# Mutating a nanobody against arsenate reductase

The target is arsenate reductase from Flammeovirga: MSLSITKRPVILYDSSCPKQSKFAKDVNLKIADLREIEVNACPISERLLVGILEKMRVKPSSVLINEKSPWYRCFSDDFNEMNDVVLVRTLVDFPSLLKTPIVILDEQVFVDPKEEYLPVEELAY

The starting binder is a nanobody, numbered sequentially along its chain: QVQLVESGGGLVQPGRSLRLSCAASGYTVGDYGAAWYRQAPGKQRELVASIASYGRTFYADSVKGRFTISRDNGKNTVYLQMNSLKPEDTAVYYCNVNDSPYWGQGTQVTVSS

A model of the two together, with the target as the first chain:
Amino acid sequence: MSLSITKRPVILYDSSCPKQSKFAKDVNLKIADLREIEVNACPISERLLVGILEKMRVKPSSVLINEKSPWYRCFSDDFNEMNDVVLVRTLVDFPSLLKTPIVILDEQVFVDPKEEYLPVEELAY
Amino acid sequence: QVQLVESGGGLVQPGRSLRLSCAASGYTVGDYGAAWYRQAPGKQRELVASIASYGRTFYADSVKGRFTISRDNGKNTVYLQMNSLKPEDTAVYYCNVNDSPYWGQGTQVTVSS
């Protein structure tokens, strides 16, 4: 098994959004070997989402929900009662429900972070 | 490469039924969420119905009880059964799979006396 795939820094972003595309480029300049995932281009990996939820177990999973998604009102009454399996499937089914960008670095998940708050030693020069 | 082809539209009288079909390629319909949208002239495209991969459905209030979304995984096709059609249902209907940016040409539904 390749360790580089599972330990590589990752950014998930909506490439149709110019602000998110710029953010992804800025982060890429500062984080070596960044894996870029365009959530609007291909189906999101179920395993990746499970991993994100596992790393965020001390934070409310509602942090991952994009309330501006056109799908939000379809599910808003259900999110508090969804188990993780149903939540993951819902996010795979309707990716705009996933709040983006998400940066995964050093086993931590950062949802919609500001660039200056990312804990990257390479950014310190 | 994702392609979506809508069909089944037409001109019908109020109170009649139509069944729309959406043939998909590039996605396995049963593995993802699917939806039907419609767009009337001069209006924005609006969500009509959706179905999650695990079977949960949603319908806009204006069509609830009259329309049914379904799918046939063997044919990789999504359906919209439209009953008790009203003139207000007149629009071009589009399907979508996986909330993707890919759209077909749509199929025109016209409900008129």

All structures and changes in binding here are predictions, not measurements.

1. The binder's Y27, in CDR1, rests against target P43. Is Y27R a gain or a loss for binding? A predicted gain, and the variant becomes the parent sequence. Arginine keeps the same P43 contact, so the contacts alone do not explain the improvement.

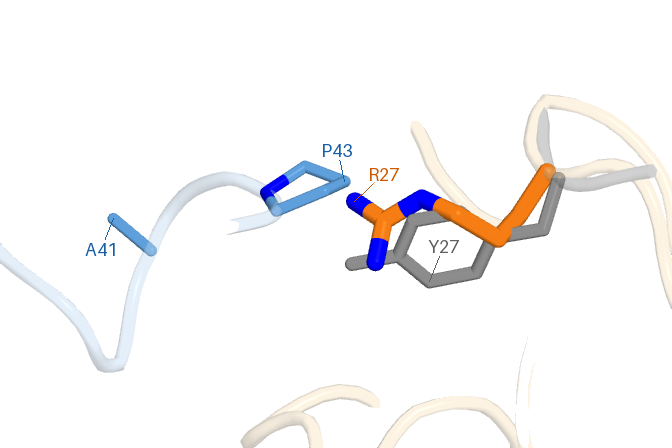
Y27R, with the old side chain in gray, the new one in orange, and target A41 and P43 in blue. Dashes in these pictures mark polar contacts in a single prediction; a bond that most other predictions lack is treated as absent in the text.

2. In CDR2, S53 hydrogen-bonds to target R89 and D93. Does S53K leave binding increased, decreased or unchanged? Greatly decreased, by prediction. No reliable bound structure emerges. A long, positive lysine probably suits neither the serine's close hydrogen bonding nor the charge of R89.

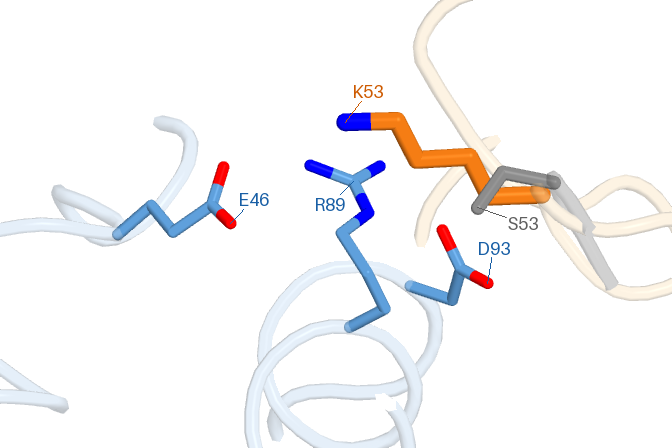
S53K laid onto the parent's pose, with target E46, R89 and D93.

3. The binder's F58 lies against target C74. Does F58L make this a better binder? No, a worse one in the model. Leucine touches target C74 and F75, but binder A52 loses target F94, and binder R56 loses its hydrogen bond to the C74 backbone. The cost may lie with these neighbors.

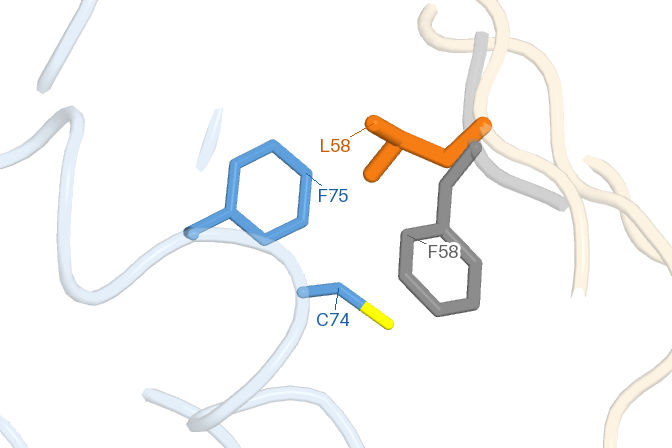
F58L beside target C74 and F75.

4. In CDR2, Y54 sits against target V86, R89 and T90, and hydrogen-bonds to T90. Would you call Y54K a gain or a loss? A large predicted loss. The binder cannot be placed with confidence, perhaps because another positive charge has been put near R89.

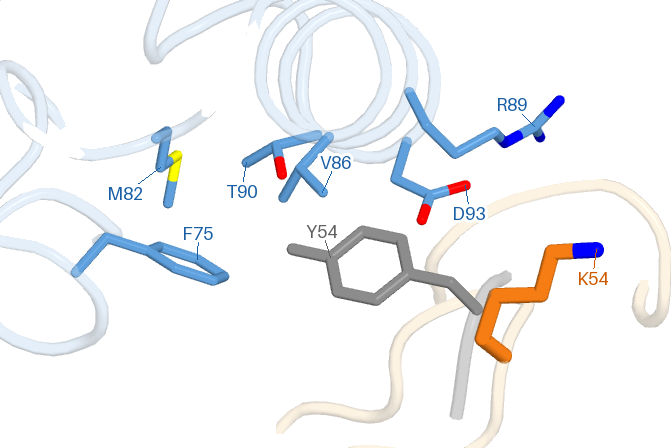
Y54K with target residues including V86, R89 and T90.

5. The binder's A52 touches target F94. How would you classify the effect of A52E on binding? Sharply decreased, as computed. The model settles on no dependable arrangement. Glutamate likely brings too much bulk and charge to a spot where a methyl group meets an aromatic ring.

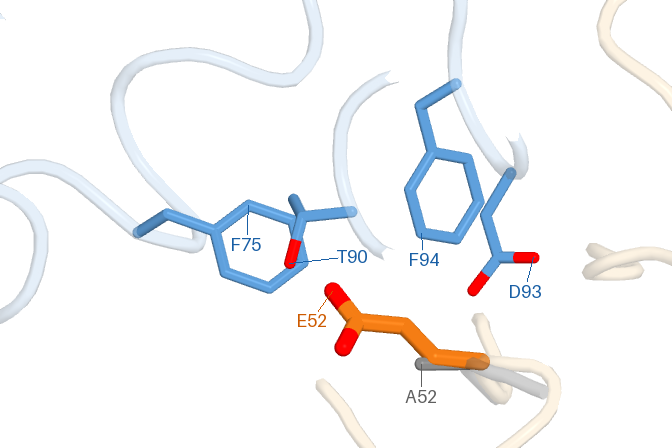
A52E laid onto the parent's pose, with target F75, T90, D93 and F94.

6. In CDR3, D99 hydrogen-bonds to target W71 and S96 and nestles against W71, F94 and P95. Does D99E improve the binder? No, it is predicted to be about the same, so D99 stays. Glutamate keeps these contacts and adds packing against S96, suggesting that the site accommodates either length of acid.

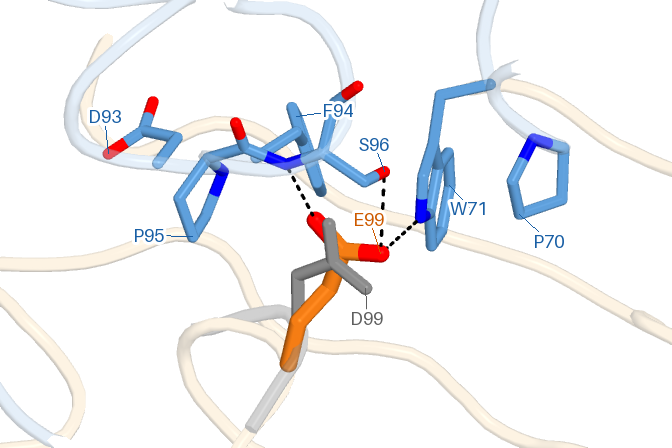
D99E with target residues including W71, F94, P95 and S96.

7. In CDR1, Y32 leans on target P43 and V92. Is Y32Q a gain or a loss, in your view? A heavy loss in the prediction. Glutamine only grazes target R89 and D93. Binder N98 loses its hydrogen bonds to the backbone of target V92 and D93, and binder A52 leaves target F94. The ring seems both to cover a nonpolar patch and to steady its neighbors.

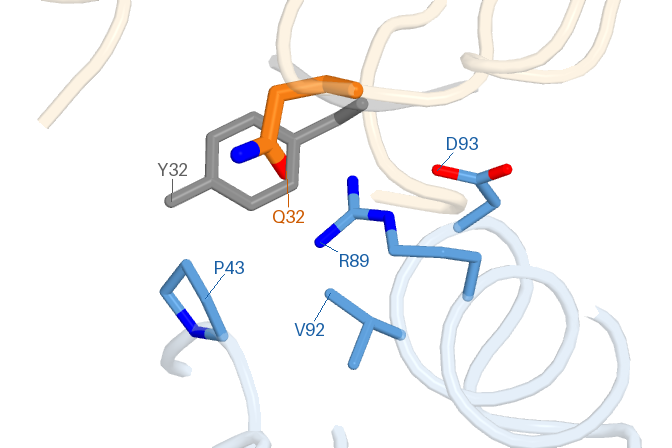
Y32Q with target P43, R89, V92 and D93.

8. The binder's A35, in CDR1, meets target W71. Is binding increased, decreased or unchanged by A35Y? Predicted binding is much decreased. Tyrosine reaches target W71 and F94 and hydrogen-bonds to the D93 backbone, and further contacts form nearby. However, binder D99 stops packing against W71 and F94, and binder R56 against target D78. The large ring may displace more useful contacts than it makes.

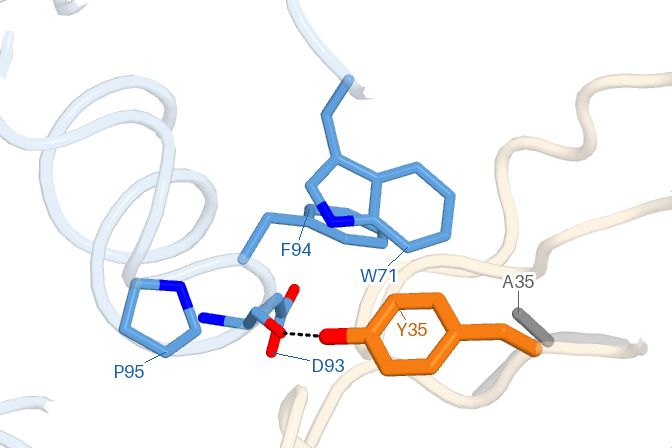
A35Y with target W71, D93, F94 and P95.

9. In CDR2, R56 forms a salt bridge with target D78, lies along F75 and D78, and hydrogen-bonds to the C74 backbone. Does R56H make a better binder? No, the model finds little difference, and R56 stays. Histidine keeps only the F75 contact, so the polar interactions probably add little net benefit.

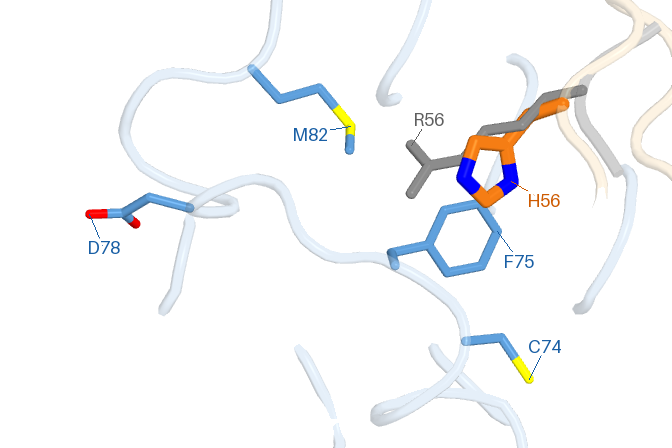
R56H with target C74, F75, D78 and M82.

10. The binder's R27, carried from round 1, touches target P43. Is R27K a gain or a loss? A computed loss. Lysine holds no lasting contact with the target. Positive charge alone thus seems insufficient, and arginine's flat end may sit better against proline.

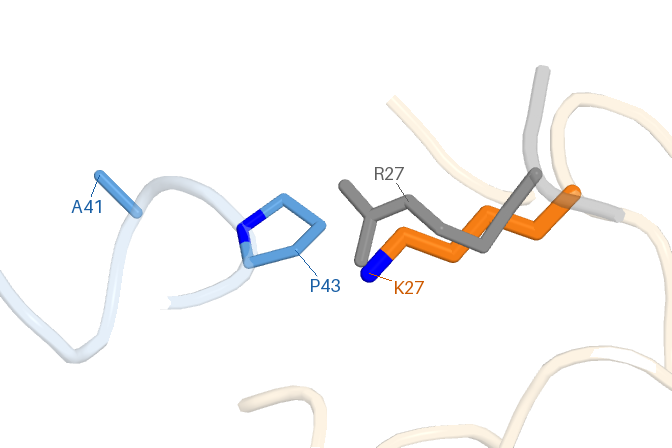
R27K beside target A41 and P43.

11. In CDR2, S50 lies against target W71. Does S50G increase binding, decrease it or leave it unchanged? It increases predicted binding, making Y27R/S50G the parent sequence. Glycine hardly reaches W71, but binder F58 now meets target W71 and F75. Binder R56 gives up packing against target D78, as does binder D99 against W71. Removing the side chain may let the aromatic rings settle together.

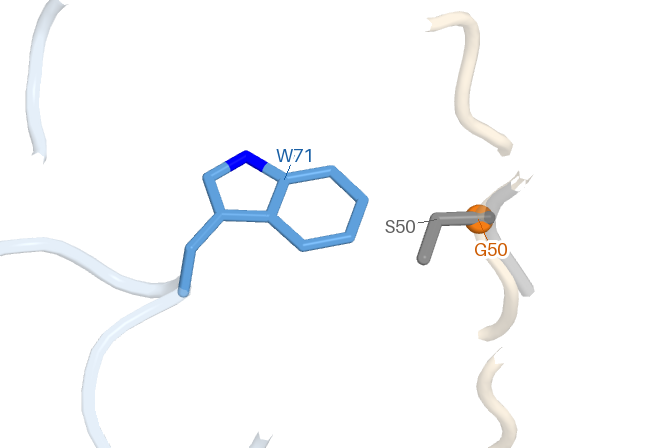
S50G beside target W71.

12. The binder's A35 still touches target W71. Does A35V make this a better binder? No, it is predicted to be worse. Valine meets target W71 and F94, and binder Y37, Y54 and F58 gain contacts, but binder A52 and D99 both lose F94. Even modest added bulk appears to disturb the fit.

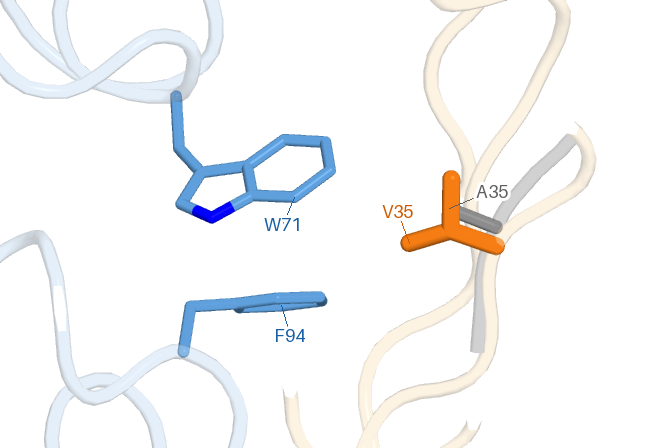
A35V beside target W71 and F94.

13. The binder's S53 hydrogen-bonds to target R89 and D93. Would S53E be a gain or a loss? A loss, as modelled. Glutamate lies against R89 in a salt bridge and keeps its backbone bond to D93, but the side-chain bond to D93 goes, and binder R56 leaves target F75. A small hydroxyl can serve both opposite charges, whereas an acid probably suits only one.

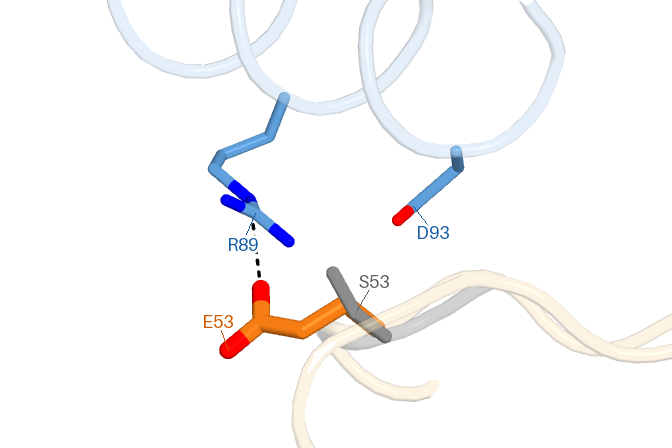
S53E with target R89 and D93.

14. The methyl group of binder A35 rests on target W71. How would you classify binding after A35N? Decreased, by prediction. Asparagine keeps W71, and binder F58 gains target F94 while binder D99 loses it. Tyrosine and valine cost that same D99 contact, which points to size more than polarity.

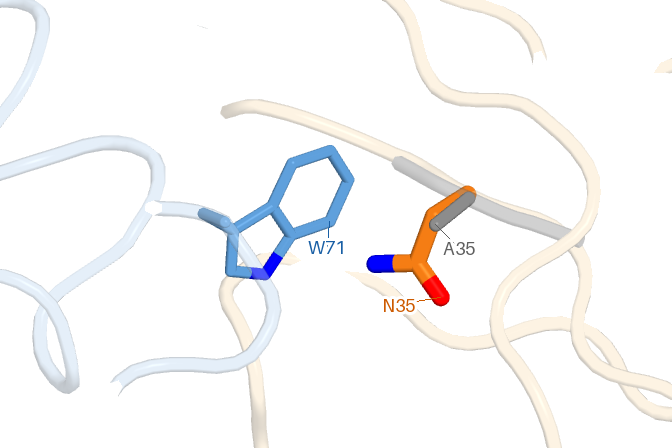
A35N beside target W71.

15. The ring of binder Y32 covers target P43 and V92. Does Y32D improve the binder? No, the model rates it worse. Aspartate merely brushes target R89 and D93, and binder N98 loses its bond to the D93 backbone. As with glutamine, a smaller polar group seems unable to replace the ring's packing.

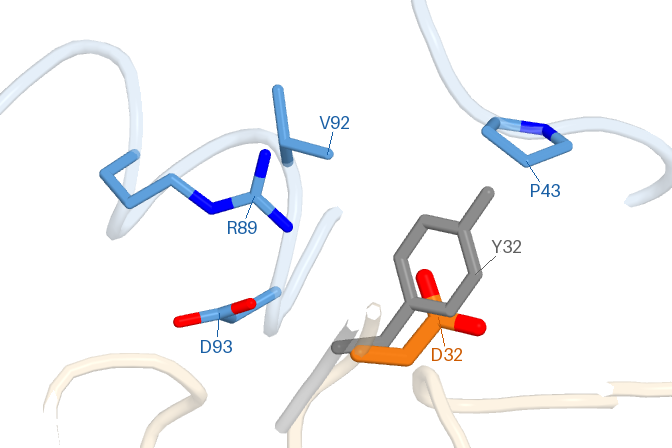
Y32D with target P43, R89, V92 and D93.

16. In CDR1, D31 hydrogen-bonds through its backbone to target R89. Is D31H a gain or a loss? Seemingly neither; the prediction is a wash, and D31 stays. Histidine makes the same bond, which needs no particular side chain.

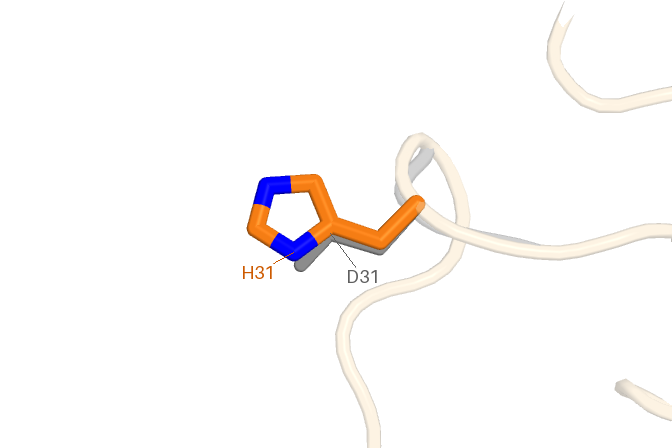
D31H, with no target residue near enough to be drawn.

17. The binder's F58 now touches target W71, C74 and F75. Is binding increased, decreased or unchanged by F58N? Essentially unchanged, as computed, so F58 stays. Asparagine keeps only C74, suggesting that the ring is dispensable. The contacts do not settle why leucine fares worse, though that mutation belongs to a different parent sequence.

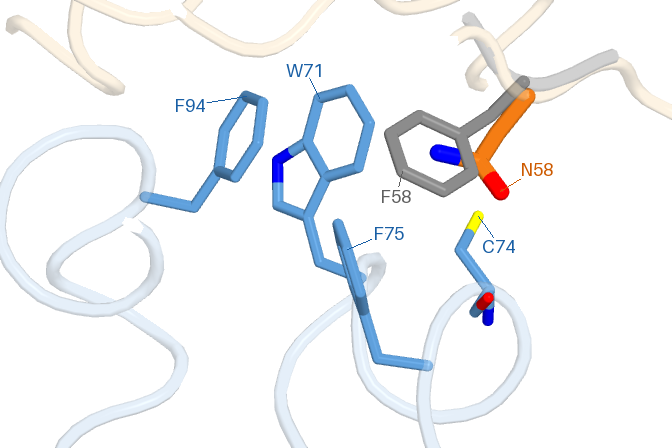
F58N with target W71, C74, F75 and F94.

18. Only the backbone of binder D31 engages target R89. Does D31E make a better binder? No, it is expected to bind about the same and is not kept. The backbone bond persists, again suggesting that this side chain matters little.

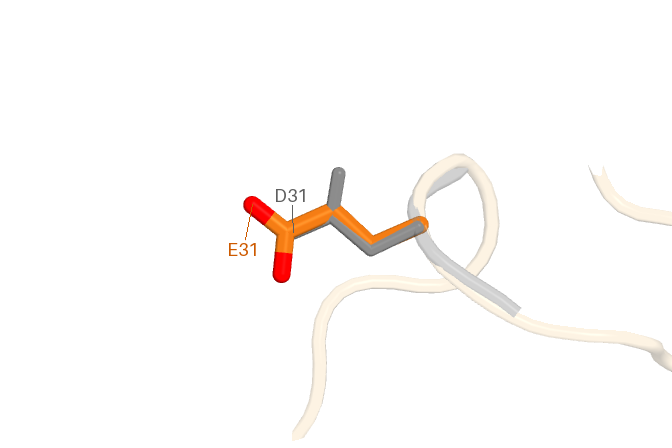
D31E, with no target residue within drawing distance.

19. The binder's Y54 lies on target V86 and R89 and hydrogen-bonds to T90. Is Y54S a gain or a loss? A predicted wash, and Y54 stays. Serine makes no consistent contact, and binder R56 leaves target F75. New contacts from binder G33, F58 and N98 to target D93, F94 and P95, respectively, may compensate. The trouble in round 4 therefore probably comes from adding lysine more than from removing tyrosine.

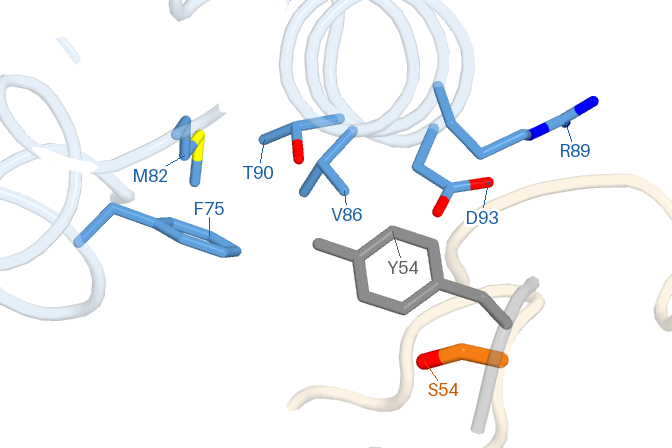
Y54S with target residues including V86, R89 and T90.

Which design comes out best? Y27R/S50G, predicted to bind far better than the start, with a confidently modelled interface: QVQLVESGGGLVQPGRSLRLSCAASGRTVGDYGAAWYRQAPGKQRELVAGIASYGRTFYADSVKGRFTISRDNGKNTVYLQMNSLKPEDTAVYYCNVNDSPYWGQGTQVTVSS

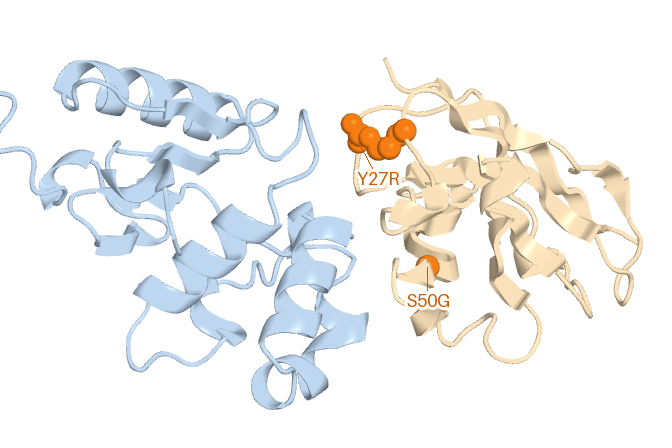
The final complex, with the target in pale blue, the binder in pale orange, and Y27R and S50G marked by orange spheres.

What does this target want from a binder? The predictions favor a close fit around target W71 and the stretch from R89 to S96. On the binder, that means an aromatic Y32 over target P43 and V92, a small hydroxyl at 53 between target R89 and D93, and minimal side chains at 35, 50 and 52 (alanine, glycine and alanine) near target W71 and F94. Arginine is the best residue tried at binder position 27. In CDR3, N98 bonds to the target backbone, and either acid serves at 99.

Binder positions 31, 54, 56 and 58 tolerate at least some change. The predictions argue against lysine at 27, 53 or 54, glutamate at 52 or 53, leucine at 58, a smaller polar residue at 32, and added bulk at 35. Extra contacts or a new salt bridge do not by themselves improve predicted binding, whereas making room beside target W71 can.